Designing an antibody Fv against a Methylosinus CdiI immunity protein domain

The target, a CdiI immunity protein domain-containing protein from Methylosinus: MTVPDAFNAIANSFHQDTFLFHNSLDSAIRGSISELTPEQMRIAKDYLDELLSGKYSREQLIDIWSKSPAGSGGFGMPSPADGFLNRIRAALEAKLEALESE

The starting Fv: VH: QVQLQQSDAELVKPGASVKISCKASGYMAGLFDRHWVKQKPEQGLEWIGYILLWEDYIKYNEKFKGKATLTADKSSSTAYMQLNSLTSEDSAVYFCKMHGFAYWGQGTTLTVSS VL: DIVMTQSQKFMSTSLGNRVSVTCKASQNIGDYLAWFQQKPGQSPKTLIYSATKRPSGVPDRFTGSGSGTDFTLTINNVQSEDLAEYFCQQSFFDPYTFGGGTKLEIK

Co-folded model of the target and the binder:
Amino acid sequence: MTVPDAFNAIANSFHQDTFLFHNSLDSAIRGSISELTPEQMRIAKDYLDELLSGKYSREQLIDIWSKSPAGSGGFGMPSPADGFLNRIRAALEAKLEALESE
Amino acid sequence: QVQLQQSDAELVKPGASVKISCKASGYMAGLFDRHWVKQKPEQGLEWIGYILLWEDYIKYNEKFKGKATLTADKSSSTAYMQLNSLTSEDSAVYFCKMHGFAYWGQGTTLTVSS
Amino acid sequence: DIVMTQSQKFMSTSLGNRVSVTCKASQNIGDYLAWFQQKPGQSPKTLIYSATKRPSGVPDRFTGSGSGTDFTLTINNVQSEDLAEYFCQQSFFDPYTFGGGTKLEIK
Repeated sequence: MTVPDAFNAIANSFHQDTFLFHNSLDSAIRGSISELTPEQMRIAKDYLDELLSGKYSREQLIDIWSKSPAGSGGFGMPSPADGFLNRIRAALEAKLEALESE
Repeated sequence: QVQLQQSDAELVKPGASVKISCKASGYMAGLFDRHWVKQKPEQGLEWIGYILLWEDYIKYNEKFKGKATLTADKSSSTAYMQLNSLTSEDSAVYFCKMHGFAYWGQGTTLTVSS
Repeated sequence: DIVMTQSQKFMSTSLGNRVSVTCKASQNIGDYLAWFQQKPGQSPKTLIYSATKRPSGVPDRFTGSGSGTDFTLTINNVQSEDLAEYFCQQSFFDPYTFGGGTKLEIK
């Protein structure tokens, strides 16, 4: 399965220094999507929809994250794995909805 | 600031078991993994495995399956490692750490001697 | 298991010099390489993550380079507090593995 560049761009915001710049996980998530174009957001959301479709085990989700830029940056998968990924998806969805209603 | 505090040094006899604790304090400490690492004097470091405190997910280095058992208490943000059937090869300093924050506990020295 | 080889177990240098500590992985690990510093009686400290990135608070005289299988930690302008053992670690393949370490001595 090919990981989209848009997903890796999000993951790149998570590294061992992330909490020098953010005082909450939600703030870090908002920051991680803030510079994406609407097209990139849509690609990333579609990928997260697939990951959270129920066909991936917890172990597979953890492995995907560990093989992203977040993993090399030393930012391990927050618990619970599907909950964390869903918070990213929800943030993308909310921002796309806001842009579309304008 | 996250801090990791490990239990005190242990002196035990061969064949016994020991349980080492690793308590995290600080904001969001309970969300992240606890890795365990073995360091013998004058030797390298070996990764034992990790546990996610809020998920029933544990990954072991196959070398340590059966030797080490990882558990956690989510409410106290404390991870535990039990070492079974101890031999002199188990004498080492054992560290816990969080992968994503580069925080290491102070280490727990285990001495297994007759 | 992925073998991480640090071919130099001991290195000696003088204050102000430049030293390079090498680490070779037995398979391609991309940039999933960290460098740690450990002073006697202390816990390891992260110097470099993602092969080349320096955590906040680590002096800029420490630099990491390389990707794939060959990695280097370079210490410029060596200071007395740099007397330590340096380890690499890969985090791409299970189990995660460490290099054997390189002890830096200052004459």

The site includes a target stretch from N12 to L25, helical residues R58, E59 and I62, and a glycine-rich run from S66 to A81. Initially, the heavy chain covers F19, L25, I62 and the region around S79, while the light chain meets H15 to D17 and K67 to G73. Binder residues carry H: or L: and are numbered sequentially along each chain; unprefixed residues are the target's. Every structure and binding outcome here comes from computation, not experiment. Each step is compared with the working design, the best so far.

Step 1. Substituting Y to R at position L:49 and F to H at L:92 gives a predicted gain. Framework residue L:R49 keeps G73 but gives up H15 and Q16, and L:H92 in CDR-L3 loses the phenylalanine's contact with K67. Elsewhere, L:K53 gains a hydrogen bond to N12, and H:E55 trades P80 for I62. The substituted residues touch less than before, so their contacts do not explain the gain. Both substitutions enter the working design.

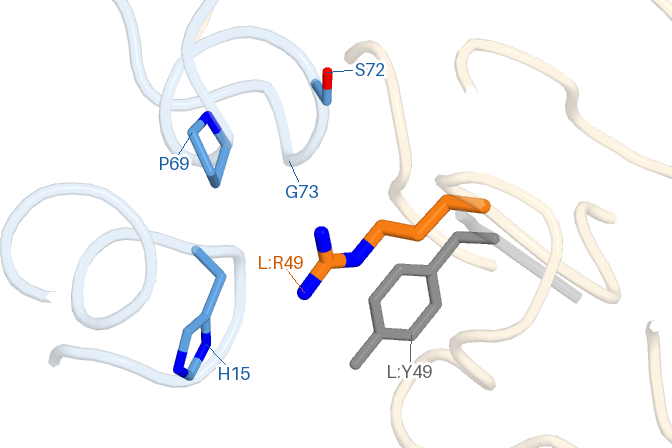
Y to R at L:49 near H15, S72 and G73, with the old side chain gray, the new one orange and target residues blue. Only one of the repeated predictions is pictured each time, with dashes for its possible hydrogen bonds; some don't hold up in repeat predictions, and the text doesn't count them.

Step 2. The heavy chain takes W to E at position H:54, H to G at H:99, G to S at H:100 and F to R at H:101, and ranks far worse. No reliable binding mode emerges. In the working design, H:H99 makes a main-chain hydrogen bond with G74, and H:F101 lies against Q16 and G73. Rewriting CDR-H3 may spoil this close fit, though the CDR-H2 substitution could also contribute.

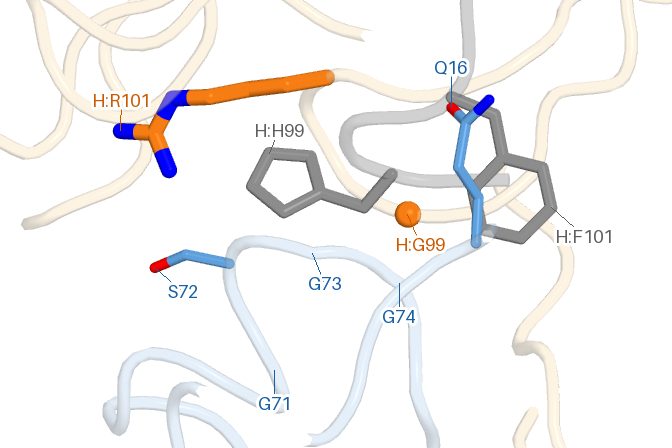
F to R at H:101 and H to G at H:99, overlaid on the earlier pose near Q16, G73 and G74.

Step 3. F to I at position H:32, L to I at H:52, E to S at H:55 and Y to W at H:57 bring a large predicted loss. The complex cannot be modelled with confidence. Previously, H:F32 met F75, H:Y57 met I62, and H:E55 formed a salt bridge with R58 and hydrogen bonds to S79 and A81. Serine lacks that charge and reach, one possible cause among several.

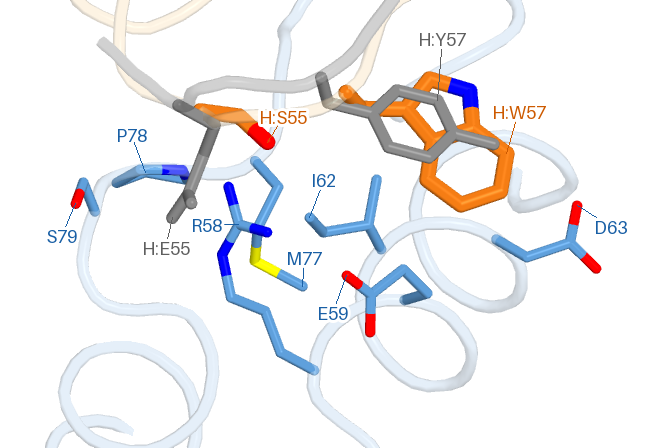
E to S at H:55 and Y to W at H:57, overlaid on the earlier pose near R58, I62 and S79.

Step 4. With E to D at position H:55, Y to H at L:32, R back to Y at L:49 and S to A at L:56, the design ranks better. The shorter H:D55 keeps the R58 salt bridge and the bonds to S79 and A81, adding a hydrogen bond from its backbone to S79. In CDR-L1, L:H32 bonds to the backbone of S66 and S68 as well as K67. L:Y49 recovers H15 and Q16, with a hydrogen bond to H15, and the L:A56 backbone bonds to D17. The Fv resettles, and H:L31 pairs its main chain with S79. Richer hydrogen bonding plausibly helps, but no single substitution can take credit. All four are carried forward.

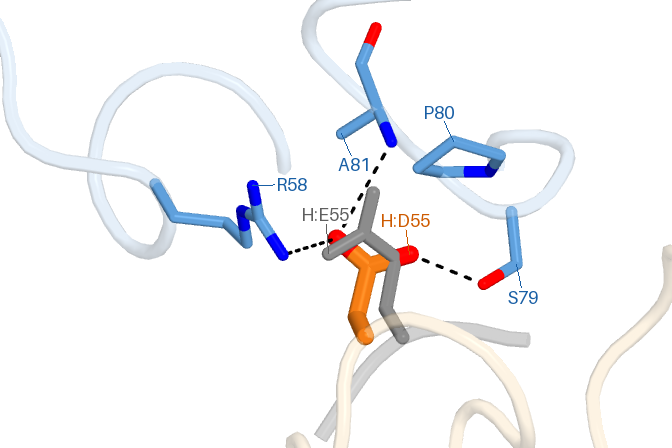
E to D at H:55 among R58, S79, P80 and A81, with the old binder overlaid on the new pose.

Step 5. A large predicted loss follows D to N at position L:31 and R to Y at L:54. The variant has no dependable placement. L:D31 had hydrogen-bonded to S72, while L:R54 only grazed D17. An amide is a weaker acceptor than a carboxylate, which may matter at S72, but the arginine's removal is not tested separately.

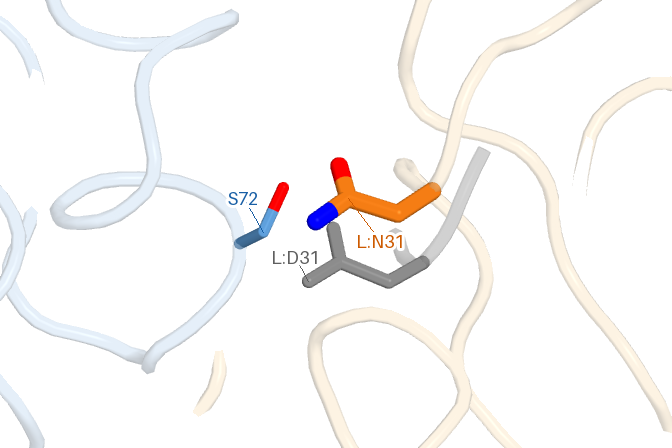
D to N at L:31 beside S72.

Step 6. The substitutions are D to N at position H:55, Y to V at H:57, Y to F at L:49 and S to N at L:50, and the result ranks far worse. Its binding mode is uncertain. Asparagine removes the charge facing R58, valine shortens the side chain against E59 and I62, and phenylalanine lacks the hydroxyl available to H15. L:S50 had been closely hydrogen-bonded to S72 and G73, where a larger residue may not fit.

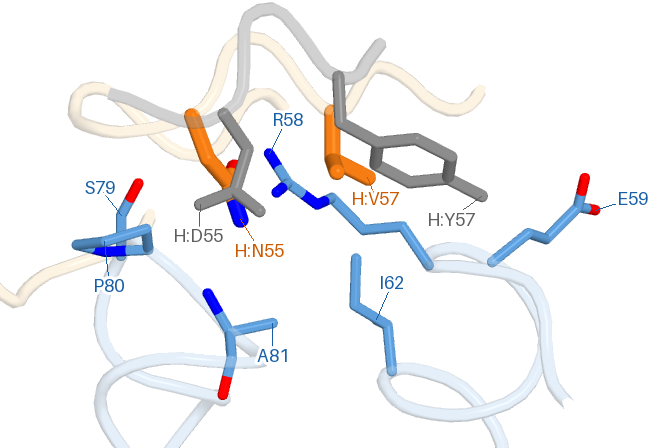
D to N at H:55 and Y to V at H:57, overlaid on the earlier pose near R58, E59 and I62.

Step 7. D to Y at position H:33, Y to R at H:57, A to H at L:56 and H to Q at L:92 also rank far worse. H:Y33 in CDR-H1 reaches G74 and G76, where aspartate hardly made contact, and L:H56 touches L20. However, the contacts of these positions with E59, D17 and K67 disappear. The Fv moves, H:L31 loses its S79 bond, and H:F32 leaves F19 and P78. New contacts apparently fail to repay those displaced.

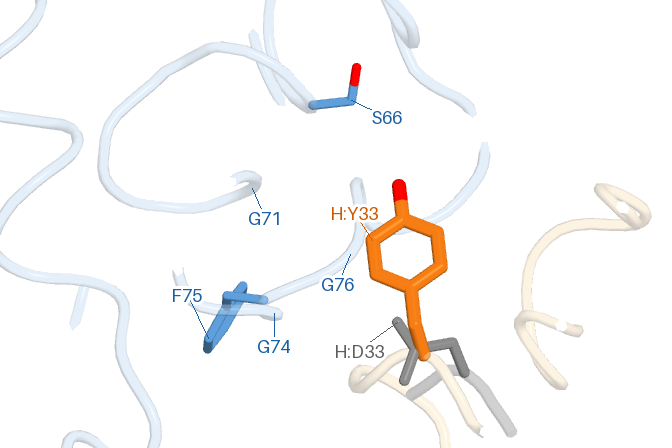
D to Y at H:33 near G74, F75 and G76, with the old binder overlaid on the new pose.

Step 8. Combining Y to F at position H:50, L to I at H:52, W to Y at H:54 and F to Y at H:101 produces a predicted loss. H:F50 loses a faint contact with I62, and H:I52 only brushes that residue. H:Y54 stays against S79 without the backbone hydrogen bond, H:Y101 moves from F19 to G74, and the salt bridge from H:D55 to R58 breaks. Even conservative substitutions can evidently loosen a shape-dependent fit.

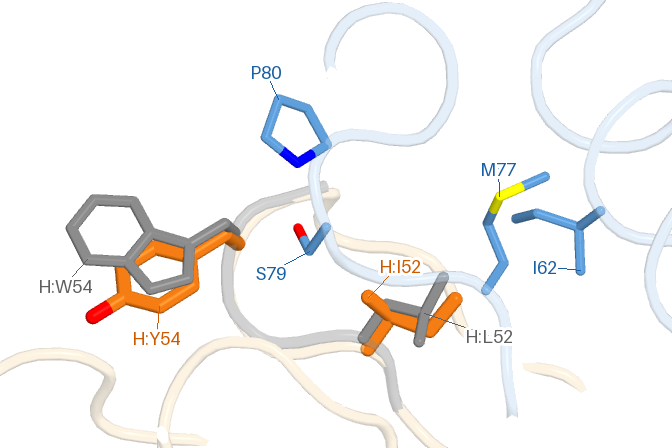
L to I at H:52 and W to Y at H:54 near I62, S79 and P80.

Step 9. L to I at position H:31 with K to L at H:59 leaves the ranking about level. H:I31 keeps the main-chain bond with S79 and adds contact with P78, while H:L59 forfeits the lysine's salt bridge to E59. Either both effects are small or they cancel. Neither substitution is kept.

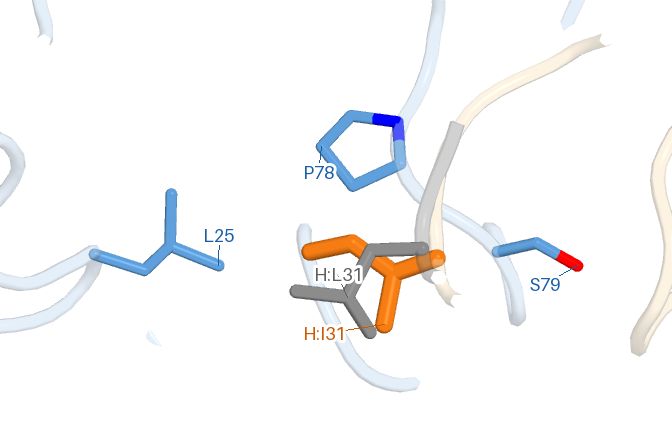
L to I at H:31 near L25, P78 and S79.

Step 10. Y to R at position H:27, W to L at H:54, H to N at H:99 and Y to D at L:49 cause a large predicted loss. No convincing complex results. The replaced rings lay against N23 and S24, S79, G74, and the H15, Q16 and G73 patch, respectively. Losing so much flat surface at once may be responsible, and L:D49 also brings negative charge toward the region of D17.

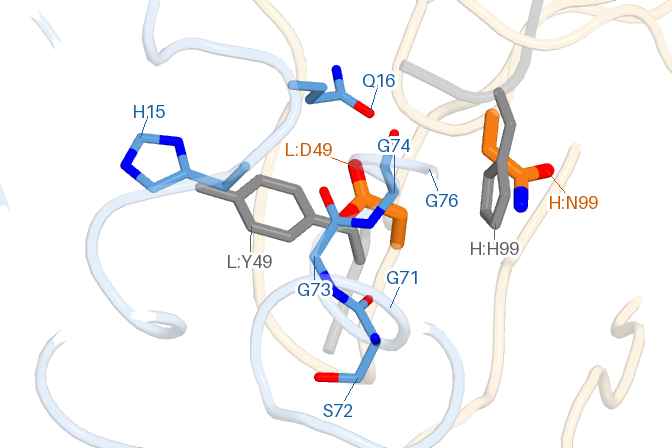
H to N at H:99 and Y to D at L:49, overlaid on the earlier pose near H15, Q16 and G74.

Step 11. Alone, Y to V at position H:27 ranks about the same. Tyrosine rested on N23 and S24, whereas valine just grazes N23. This CDR-H1 contact therefore seems to contribute little. The working design keeps tyrosine.

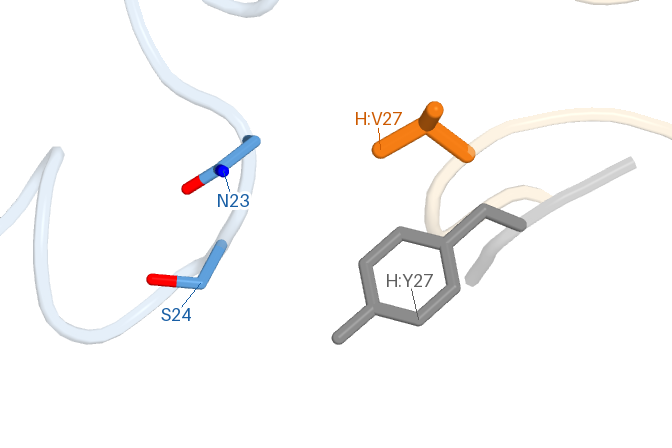
Y to V at H:27 beside N23 and S24.

Step 12. When Y to V at position H:27 joins D to Y at H:33, K to Y at L:53 and Y to F at L:96, the design ranks far worse. Its placement is unreliable. Valine was tolerated alone, so suspicion falls elsewhere. L:K53 had hydrogen-bonded to N12, L:Y96 lightly touched S66, and H:Y33, also present in step 7, adds bulk beside G76.

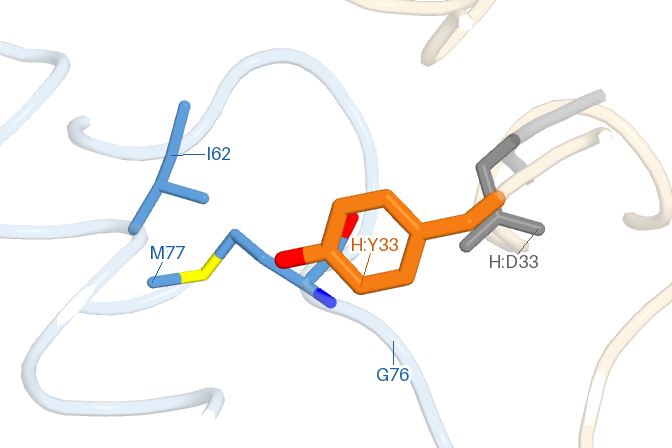
D to Y at H:33, overlaid on the earlier pose near I62, G76 and M77.

Step 13. A predicted loss comes from G to M at position H:100, A to Q at H:102, H to R at L:32 and H to W at L:92. H:M100 touches F75 but loses glycine's main-chain bond with G74, and H:Q102 draws away from Q16. L:R32 no longer engages K67 or S72, although L:W92 still meets K67. L:Y49 trades H15 for G74, and L:S50 loses its main-chain pairing with S72. Every replacement is larger, suggesting crowding along the glycine-rich run.

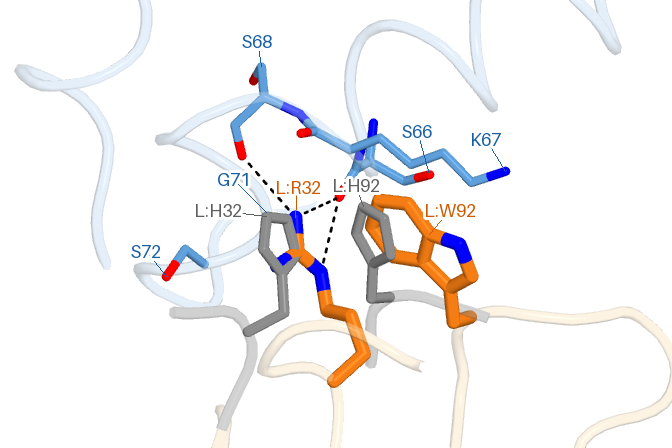
H to R at L:32 and H to W at L:92 near S66, K67 and S72.

Step 14. H to G at position H:99 makes no appreciable difference to the ranking. Histidine's contact with G74 gives way to glancing contacts with G74 to G76, and H:D55 loses its R58 salt bridge. Neither the ring nor that bridge appears essential here, so the broken bridge may not explain step 8. The substitution is not retained.

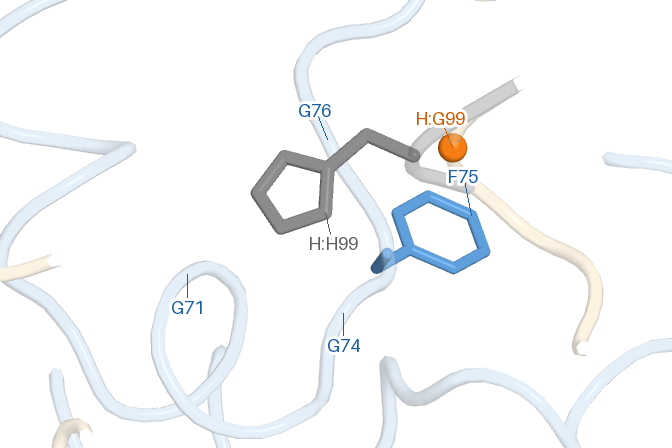
H to G at H:99 near G74, F75 and G76.

Step 15. W to K at position H:54, F to V at H:101, H to Y at L:32 and H to D at L:92 rank far worse. The model finds no trustworthy arrangement. The original residues engaged S79, F19, the S66 to S72 segment and K67, respectively. Aspartate might seem a natural partner for K67, but any benefit is hidden by the disturbance across both chains.

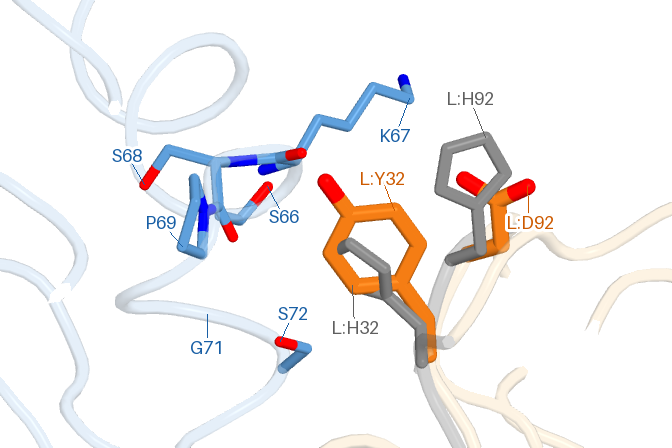
H to Y at L:32 and H to D at L:92, overlaid on the earlier pose near S66, K67 and S72.

Step 16. The ranking is essentially unchanged by L to N at position H:53. Both residues only skim S79, so this CDR-H2 position seems too peripheral for polarity to matter. Leucine stays.

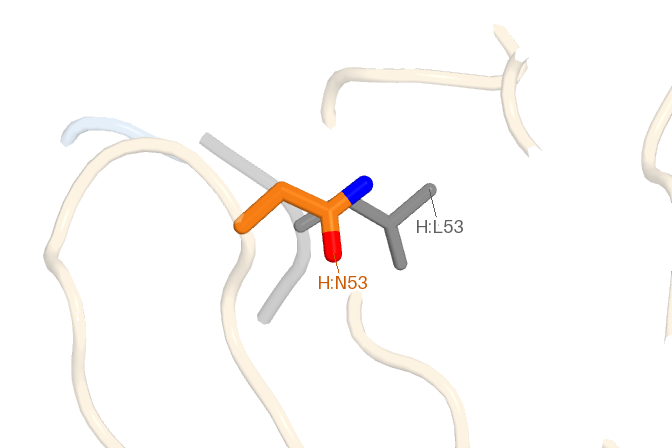
L to N at H:53, with no target residue close enough to draw.

Step 17. Restoring phenylalanine, H to F at position L:92, yields a predicted gain. Both rings lie against K67, and H:W54 now also reaches P80. The less polar ring may better suit the lysine's hydrocarbon stem. Step 1 gained despite the reverse substitution, but with another change and in a different background. L:F92 joins the working design.

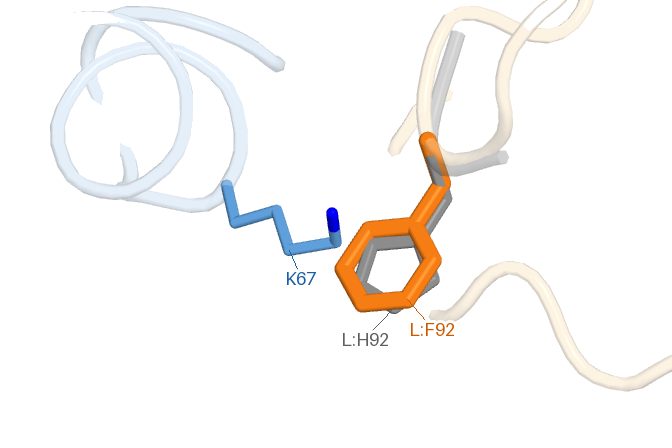
H to F at L:92 beside K67.

Step 18. W to E at position H:54 and H to Y at L:32 give a large predicted loss. H:E54 keeps tryptophan's contacts with S79 and P80. L:Y32 still covers K67, G71 and S72, but bonds to the backbone of K67 and S68 instead of S66, K67 and S72. Such similar contacts do not explain the size of the loss. Placing another acid beside H:D55 may be costly, though neither substitution is isolated.

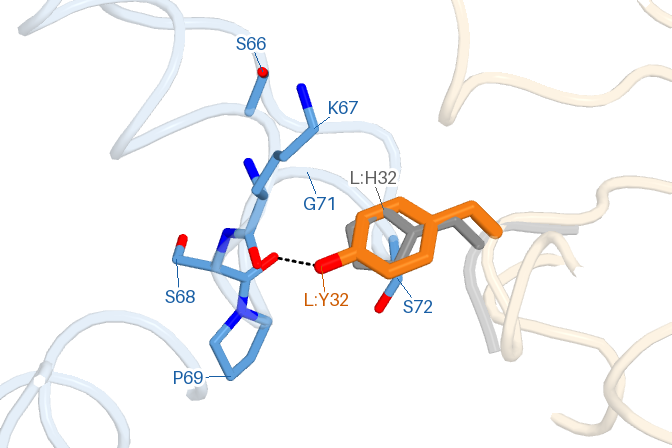
H to Y at L:32 near S66, K67, S68 and S72.

The best design overall is that of step 17: VH: QVQLQQSDAELVKPGASVKISCKASGYMAGLFDRHWVKQKPEQGLEWIGYILLWDDYIKYNEKFKGKATLTADKSSSTAYMQLNSLTSEDSAVYFCKMHGFAYWGQGTTLTVSS VL: DIVMTQSQKFMSTSLGNRVSVTCKASQNIGDHLAWFQQKPGQSPKTLIYSATKRPAGVPDRFTGSGSGTDFTLTINNVQSEDLAEYFCQQSFFDPYTFGGGTKLEIK

It ranks far better than the start and has a confidently predicted interface. The net substitutions are E to D at H:55, Y to H at L:32 and S to A at L:56.

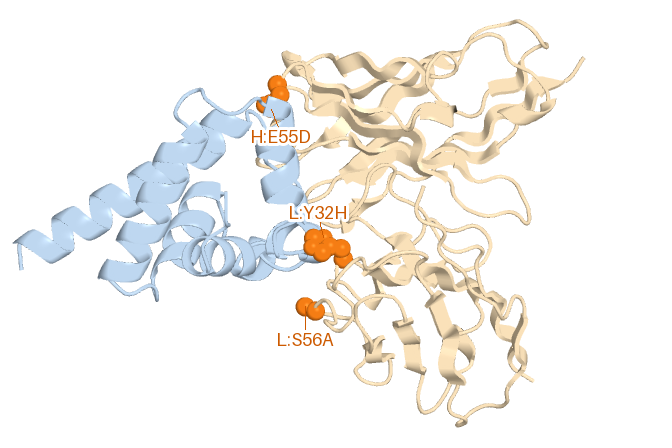
The final complex, with the target pale blue, the binder pale orange and side chains that differ from the start as orange spheres.

The predictions favor a binder that hydrogen-bonds to the target's exposed backbone from S66 to A81. Compact residues suit this role: histidine at L:32, serine at L:50, glycine at H:100 and aspartate at H:55, which also faces R58. L:D31 bonds to S72, and L:Y49 covers H15 and Q16. Nonpolar and aromatic surfaces complete the fit, with H:M28, H:F32 and H:F101 around F19, H:L52 and H:Y57 at I62, H:W54 at S79 and P80, and L:F92 along K67. Of these preferences, only phenylalanine over histidine at L:92 is established by a single substitution. H:27, H:53 and H:99 tolerate the replacements tested alone. The modelled outcomes argue against adding bulk beside the glycine-rich run, replacing H:W54 or stripping several polar contacts together, although those warnings all rest on combined substitutions.